Interviewer: A binder for this type II toxin-antitoxin system VapC family toxin, from Gemmatimonas sp., has to satisfy the polar backbone of an exposed strand while covering greasy helix surfaces dotted with charges.

The target sequence is MAPGSLHESQAHEQVWTVTRVVIDTGPLVALLNRRDRQHAWVREVLDAVEPPIFTCEAVVSEACFRLGRLDGGPDAALQLIASDVLKIDFRMLPETAAVEGLMRKFANVPMSLADACLVRMTELDA

The starting 66-residue minibinder is MSIEARPKRHPINDGDDYAVYVEVTKRDGGKITRIGILVELRNVTEEEVEEIMEALKEALEEALSQ

This is the structural model for those sequences.
């Protein structure tokens, strides 16, 4: 009987962690474009985050548009979704009032509608 | 039980824009709950970035306190 039939490393790696990180268009584009000025920094941030990362359809649509200048750019974004690395779990319609409220709460800061949607996504999963 | 925030930022385009990551971690016994938001802020000053990061931190802390 081989001594290595029990894998000792499995007992050491059990961690009870629930992680939810949402991502905006800029960082998503940066993640998928190695030449983006933010690429290395975004990679460093996300290396500490276990997939999936979360976003909304508005972000994916904008990212695919911006990535259209790269061969295979939009395909890479879609592949992240297909592989469950990137997950879309936000529906705007039932959240419109809450998103509007968030935009009023942050009216004195330069945040976009997309930013408010992402904040709402973190509230829904908390 | 504890709640701790970890904000990070990265200036881009000669300090006209910033990439921002705000993460809040709740530790409750052996369970770790982590929520974070990774965004790009355009045409903002460093002072505005600080205000936005604080607002994001407060929103995430509030979400985890629910």
């Amino acid at each position: 009987m081989a001594p290595g039939s029990l894998h000792e490393s499995q007992a050491h790696e059990q961690v009870w962690t629930v992680t939810r990180v949402v991502i905006d268009t800029g960082p998503l584009v940066a993640l998928l474009n190695r030449r983006d000025r933010q690429h290395a920094w975004v990679r460093e941030v996300l290396d500490a985050v276990e997939p999936p990362i979360f976003t909304c359809e508005a972000v994916v649509s904008e990212a695919c548009f911006r990535l259209g200048r790269l061969d295979g750019g939009p395909d890479a974004a879609l592949q992240l979704i297909a592989s469950d690395v990137l997950k879309i779990d936000f529906r705007m319609l039932p959240e419109t009032a809450a998103v509007e409220g968030l935009m009023r709460k942050f009216a004195n800061v330069p945040m976009s509608l997309a930013d408010a949607c992402l904040v709402r996504m973190t509230e829904l999963d908390a | 039980m504890s709640i701790e925030a970890r904000p990070k930022r990265h200036p881009i385009n000669d300090g006209d824009d910033y990439a921002v990551y705000v993460e809040v971690t709740k530790r409750d016994g052996g369970k770790i709950t982590r929520i974070g938001i990774l965004v790009e802020l355009r045409n903002v000053t460093e002072e505005e970035v600080e205000e936005i990061m604080e607002a994001l931190k407060e929103a995430l802390e509030e979400a985890l306190s629910q």

How do they meet?

Designer: The binder's third strand pairs with the target from Trp16 to Asp24, flanked by its other strands and its helix. All structures and binding effects here are inferred by computation, not observed. Edited residues are the binder's, and the partners they touch are the target's.

Interviewer: Round one combines Ile12His, Gly30Tyr, Arg34Glu and Ile37Leu. What do the originals touch?

Designer: Ile12 rests on Gln38, Gly30 grazes Trp16, Arg34 pairs with the backbone of Val18 and Arg20, and Ile37 meets Val22 and Leu118. The variant is a far poorer predicted binder, with no reliable placement. Two edits fall in the pairing strand and may disturb it, but neither is isolated.

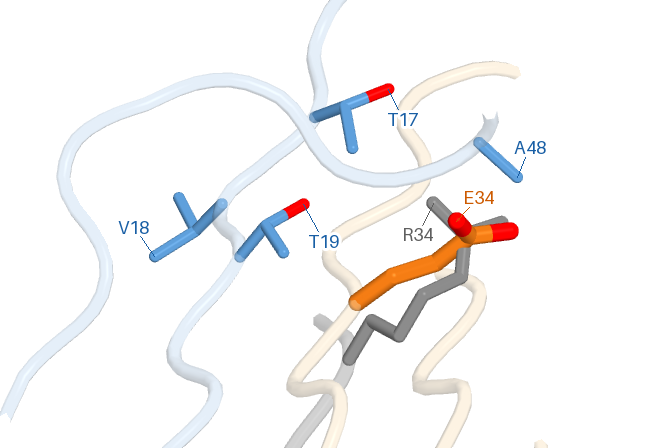
Arg34Glu, overlaid on the earlier pose near target Thr17, Val18 and Thr19, with the old side chain gray, the new one orange and target residues blue. These views use one predicted model apiece and draw its polar contacts as dashes; a bond that most other predictions lack is treated as absent in the text.

Interviewer: What about Ile35Arg?

Designer: Ile35, in that strand, only brushes Arg20 and Thr122. The edit is predicted to strengthen binding and enters the baseline. Arginine hydrogen-bonds to the backbone of Thr122 and Leu124 and forms a salt bridge with Asp125. Its long, positive side chain probably suits this acidic spot, although a few contacts elsewhere are lost.

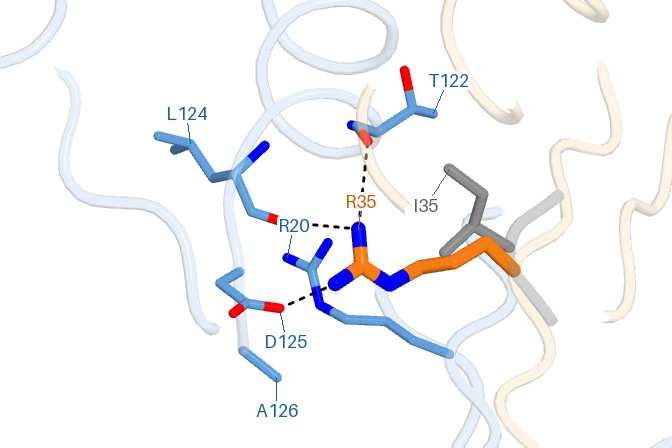
Ile35Arg with target Arg20, Thr122, Leu124 and Asp125.

Interviewer: And Tyr21Arg, Leu38Met, Leu56Val and Leu60Lys together?

Designer: Tyr21, in the second strand, lies against Val45. Leu38 pairs with Val22 and Asp24 while nestling among Ile23, Pro27, Trp41 and Leu46. In the helix, Leu56 skims Val119 and Leu60 meets Thr122. This set ranks far lower and yields no trustworthy complex. Placing charges at two packing positions may be costly.

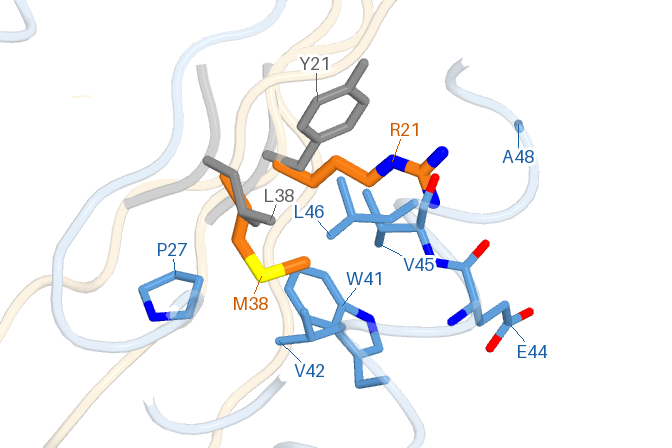
Leu38Met and Tyr21Arg, overlaid on the earlier pose near target Pro27, Trp41, Val45 and Leu46.

Interviewer: Round four brings Gly30Glu, Arg34Glu, Glu48Gly and Leu60Glu.

Designer: Gly30 now bonds to Trp16's backbone, Arg34 pairs along the strand and leans on Thr19, Glu48 hardly reaches Asn108, and Leu60 touches Thr122. The combination is predicted to be severely damaging, with no dependable pose. Added negative charge or a helix loosened by glycine could be responsible.

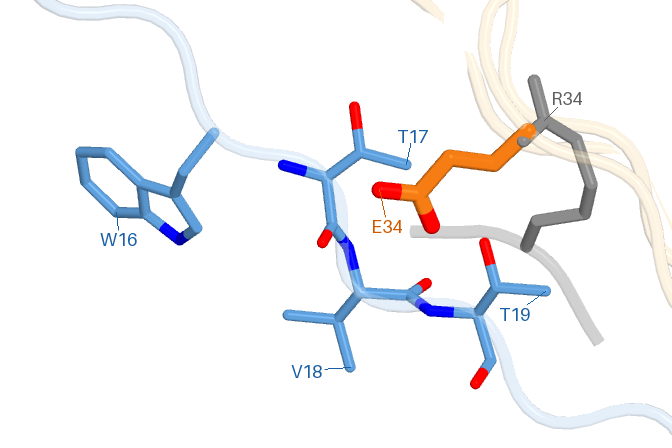
Arg34Glu, overlaid on the earlier pose near target Trp16 through Thr19.

Interviewer: How about Asn13Gln, Val20Trp, Leu38Phe and Ile52Tyr?

Designer: Asn13 hydrogen-bonds to Arg37, Val20 grazes Trp41, Leu38 fills its hydrophobic pocket, and Ile52 sits on Val109. The variant underperforms badly in silico, and its position is uncertain. Three larger aromatic side chains may crowd the interface or the binder's own fold.

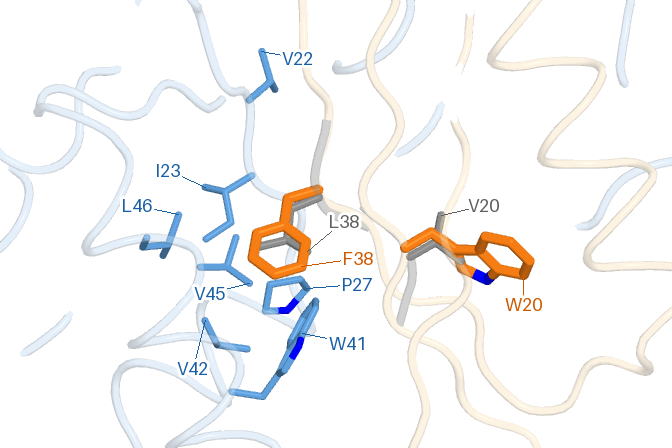
Leu38Phe and Val20Trp with target Ile23, Pro27, Trp41 and Leu46.

Interviewer: What follows from Ala19Lys, Val20Pro, Ile32Phe and Arg42Met?

Designer: Ala19 touches Trp41, which Val20 merely skims. Ile32 pairs with Trp16 and Val18, and Arg42 lies near the like-charged Arg66. Predicted binding weakens greatly, and no credible pose emerges. Proline lacks the backbone hydrogen that a strand uses for pairing, so it is one suspect among four.

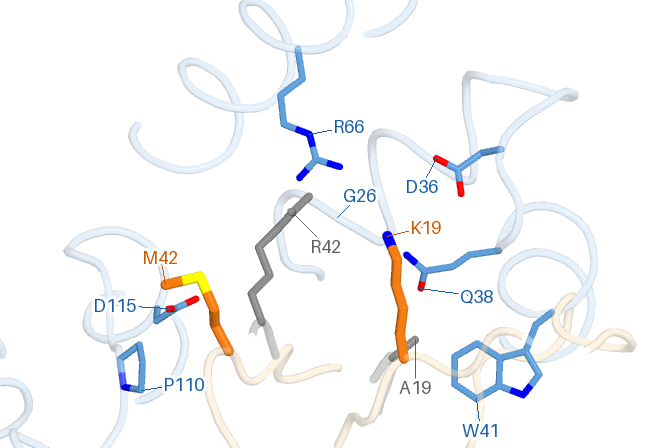
Ala19Lys and Arg42Met, overlaid on the earlier pose near target Gln38, Trp41 and Arg66.

Interviewer: Round seven is Ala63Arg alone.

Designer: Ala63, in the helix, rests against Glu123. The edit is predicted to be tolerated without gain, so the baseline stays. Arg63 bonds to Glu123's backbone and bridges to Asp125, but binder Arg35 loses its links to Asp125 and Thr122. The two arginines seem to compete for one site.

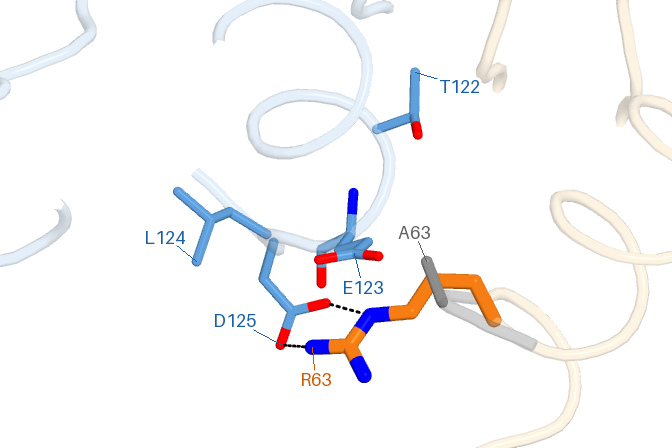
Ala63Arg with target Thr122 through Asp125.

Interviewer: And Ala19Phe?

Designer: Ala19, in the second strand, reaches only Trp41. The variant is a far better predicted binder and becomes the baseline. The ring contacts Gly26, Pro27, Ala30, Gln38, Trp41 and Val42, apparently filling a largely nonpolar hollow that a methyl group leaves open. Binder His10 also gains a hydrogen bond to Gln38, while Asn13 loses its bond to target Arg37.

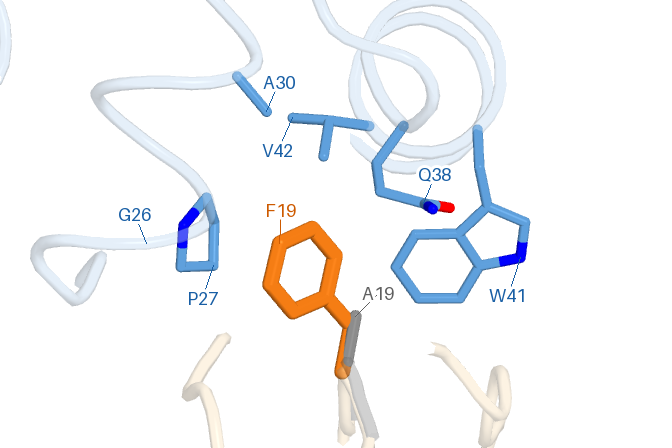
Ala19Phe with target Gly26, Pro27, Ala30, Gln38, Trp41 and Val42.

Interviewer: Where do Ile12Leu, Gly30Asn, Glu40Leu and Val44Ile lead?

Designer: Ile12 touches Gln38, Gly30 bonds to Trp16, Glu40 forms a salt bridge with Arg66, and Val44 has no lasting partner. The set ranks lower. Asn30 adds contact with Val15, and Leu40 keeps its backbone bond to Asp24 but cannot pair with Arg66. That lost salt bridge is a plausible cause, though not an isolated one.

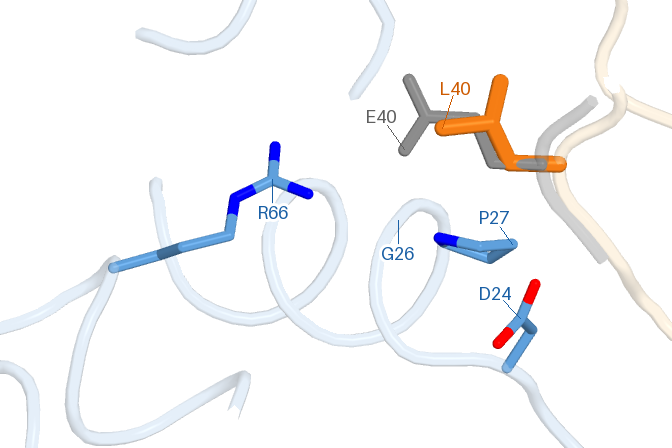
Glu40Leu with target Asp24, Gly26, Pro27 and Arg66.

Interviewer: What does Tyr21Arg do by itself?

Designer: Tyr21 covers Val45, and replacing it is predicted to weaken binding. Arginine still reaches Val45, so the contacts alone don't explain the drop. An aromatic ring is presumably a better cover for a nonpolar patch than a flexible, charged chain.

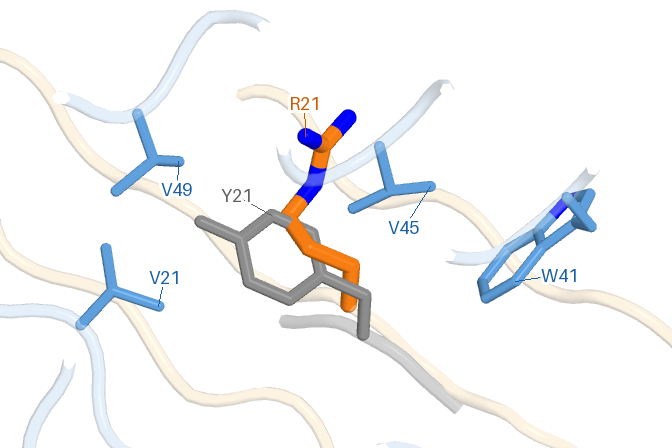
Tyr21Arg with target Val21, Trp41, Val45 and Val49.

Interviewer: Round eleven is Ile12Asp.

Designer: Ile12, in the first strand, lies against Gln38. The variant underperforms in silico, even though aspartate keeps that contact and adds a hydrogen bond. The bond may not repay the cost of partly burying a charge, and aspartate is less comfortable in a strand than isoleucine.

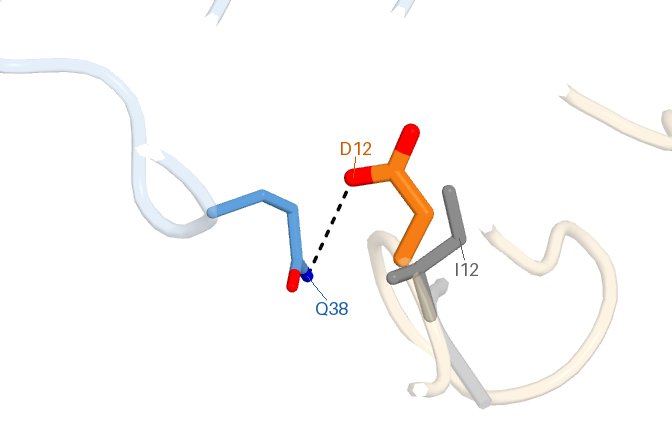
Ile12Asp with target Gln38.

Interviewer: What of Lys31Arg, Ile32Val, Leu38Met and Gln66Asn?

Designer: Lys31 leans on Trp16, Ile32 on Val15 and Thr17, and Leu38 occupies its pocket. Gln66 has no regular partner. The ranking is essentially unchanged, as is the baseline. Arg31 largely leaves Trp16, Val32 preserves its contacts, and Met38 trades Ile23 for Val42 and Val45. Flexible methionine seems to fit, so it probably doesn't explain round three alone.

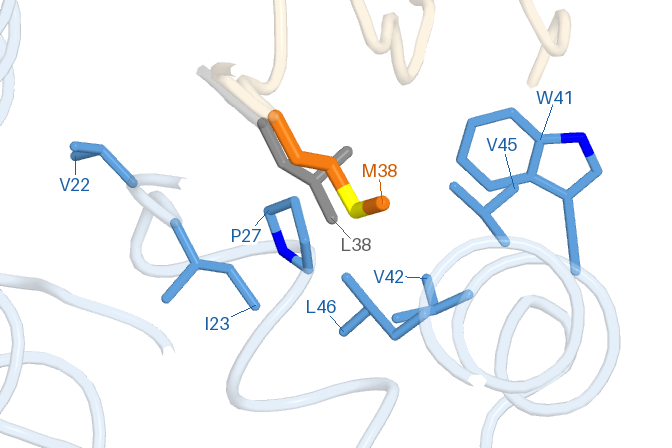
Leu38Met with target Ile23, Pro27, Trp41, Val42, Val45 and Leu46.

Interviewer: And Gly30Asn on its own?

Designer: Gly30, in a loop, bonds to Trp16 through its backbone. The edit is predicted to be neutral and isn't kept. Asparagine makes the same bond, which needs no particular side chain.

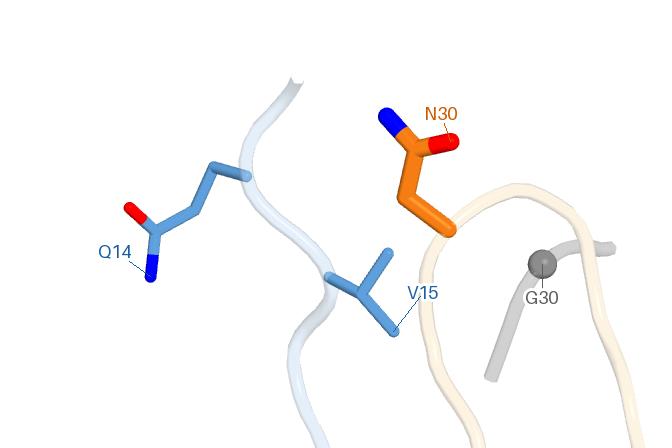
Gly30Asn with target Gln14 and Val15.

Interviewer: What happens with Leu56Phe?

Designer: Leu56 scarcely reaches Val119 from the helix. The variant ranks level with the baseline and is set aside. Phenylalanine does settle against Val119, but the extra contact may be too small to matter.

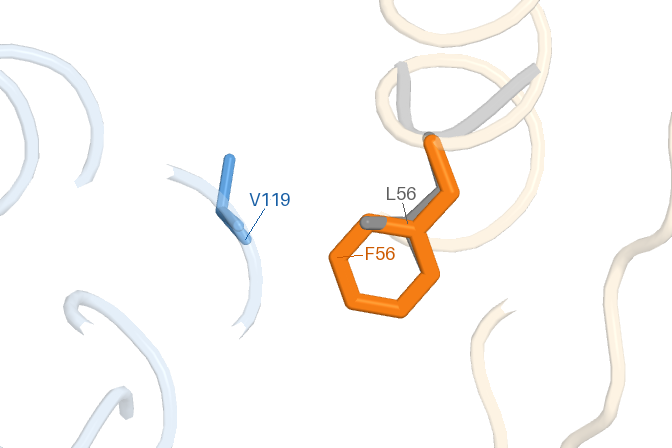
Leu56Phe with target Val119.

Interviewer: Round fifteen combines His10Arg, Phe19Ala and Gly30Asp.

Designer: His10 bonds to Gln38 and touches Trp41, Phe19 fills its hollow, and Gly30 pairs with Trp16. This is a much poorer predicted binder. Asp30 picks up Gln14, but Ala19 retains only Trp41, Arg10 lacks the Gln38 bond, and binder Glu40 parts from target Arg66. Given round eight, emptying the hollow is the likeliest main cause.

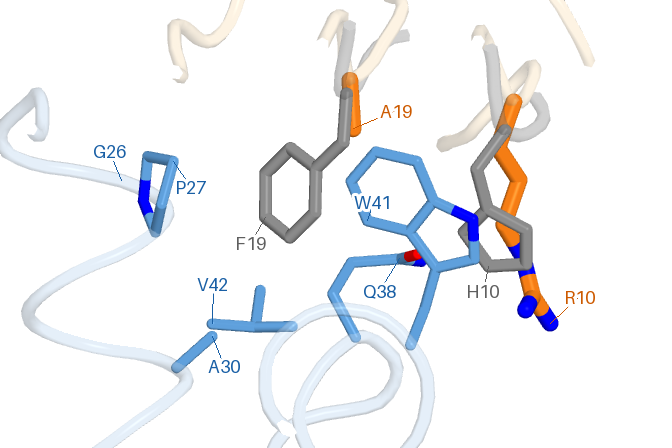
Phe19Ala and His10Arg with target Pro27, Ala30, Gln38, Trp41 and Val42.

Interviewer: How do Arg9Phe, Gly30Val, Lys31Asn and Gln66Arg fare?

Designer: Arg9 grazes Trp41, Gly30 and Lys31 meet Trp16, and Gln66 is free of the target. The set is predicted to be tolerated, no more, and the baseline holds. Val30 adds packing against Gln14 and Trp16, while Asn31 mostly lets go of Trp16. These peripheral changes may be minor or may cancel.

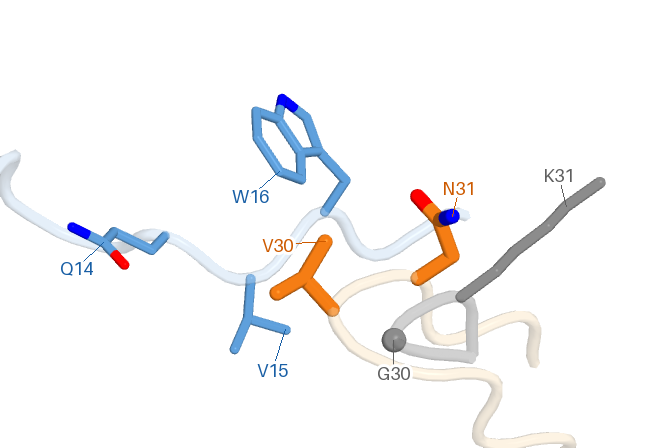
Gly30Val and Lys31Asn with target Gln14, Val15 and Trp16.

Interviewer: What about Lys8Glu, Gly30Asn, Ala55Met and Leu60Ile?

Designer: Lys8 skims Trp41, Gly30 bonds to Trp16, and in the helix Ala55 touches Phe106 and Leu60 touches Thr122. The variant outperforms the baseline in silico, and all four edits carry forward. Asn30 adds a bond to Gln14's backbone, the other three keep their partners, and binder Val44 reaches Pro110. Since Gly30Asn alone is neutral, the others probably contribute, perhaps through methionine's larger surface against Phe106.

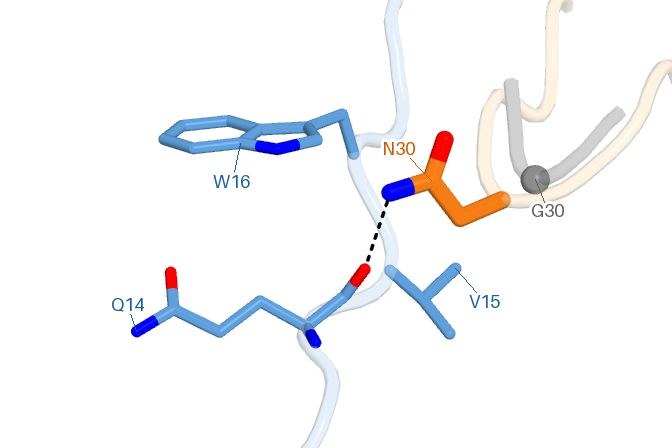
Gly30Asn with target Gln14, Val15 and Trp16.

Interviewer: Round eighteen has Pro7Val, Leu56His and Ala59Val.

Designer: Neither Pro7 nor Ala59 makes lasting contact, and Leu56 only brushes Val119. The trio is predicted to be advantageous and forms the new baseline. Val59 reaches Phe106, Val119 and Glu123, while Val7 and His56 add no contacts. Binder Met55 gains Met111, although a couple of other contacts fade. Filling a gap beneath the helix is a reasonable explanation, but Val59 isn't tested alone.

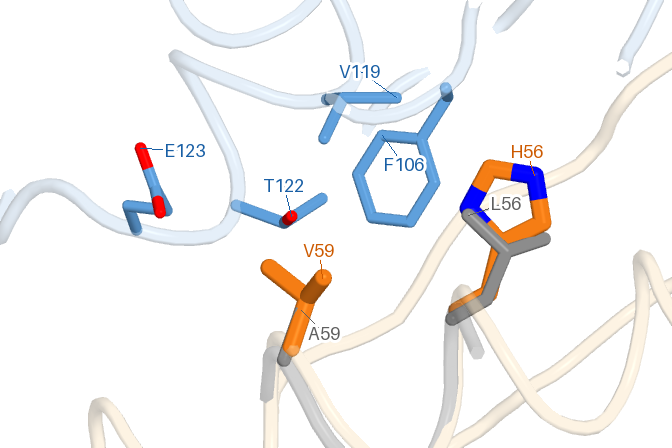
Ala59Val and Leu56His with target Phe106, Val119, Thr122 and Glu123.

Interviewer: And Lys31Arg, Arg35Leu and Leu38Ile?

Designer: Lys31 rests on Trp16, Arg35 holds Thr122 and Asp125, and Leu38 sits in its pocket. The variant ranks lower. Arg31 again drifts from Trp16, Leu35 can make neither the hydrogen bond nor the salt bridge, and Ile38 loses Trp41 and Leu46. The losses at 35 and 38 could both matter, with isoleucine's branching near the backbone limiting its reach.

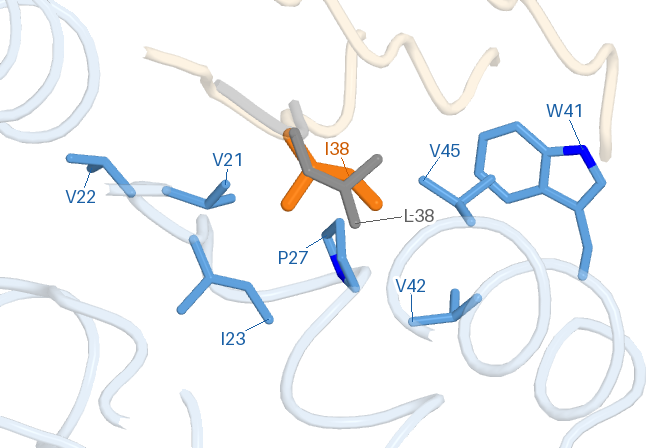
Leu38Ile with target Ile23, Pro27, Trp41 and Val42.

Interviewer: Which design comes out best overall?

Designer: The one from round eighteen, which combines the edits of rounds two, eight, seventeen and eighteen. It is a far better predicted binder than the start, with a confidently modelled interface.

Its sequence is MSIEARVERHPINDGDDYFVYVEVTKRDGNKITRRGILVELRNVTEEEVEEIMEMHKEVIEEALSQ

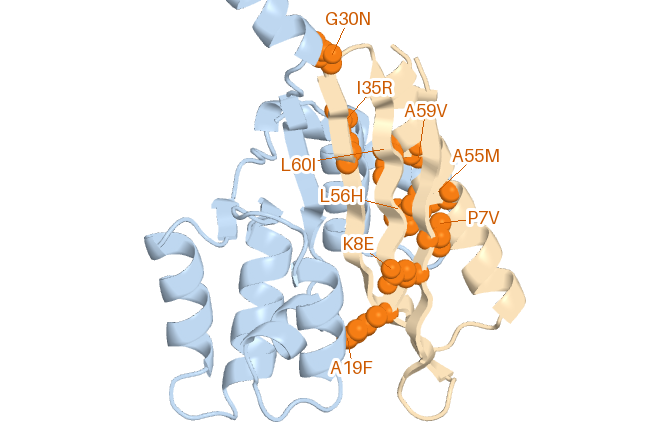
The final complex, with the target pale blue, the binder pale orange and side chains that differ from the start as orange spheres.

Interviewer: So what does this target want from a binder?

Designer: The predictions favor a strand paired with the target's backbone through binder positions 32, 34, 36, 38 and 40. They most clearly favor phenylalanine at 19, in the hollow beside target Trp41, and arginine at 35, facing target Asp125. Tyrosine at 21 and isoleucine at 12 are preferred over the charged replacements tried.

Grouped edits suggest, less firmly, leucine or methionine at 38, glutamate at 40 opposite target Arg66, and nonpolar helix residues at 55 and 59 against target Phe106. Positions 30, 31 and 56 appear forgiving.

The predictions argue against shrinking residue 19, putting charges at 12 or 21, or crowding several bulky rings into the interface at once. A second arginine aimed at target Asp125 brings no predicted gain.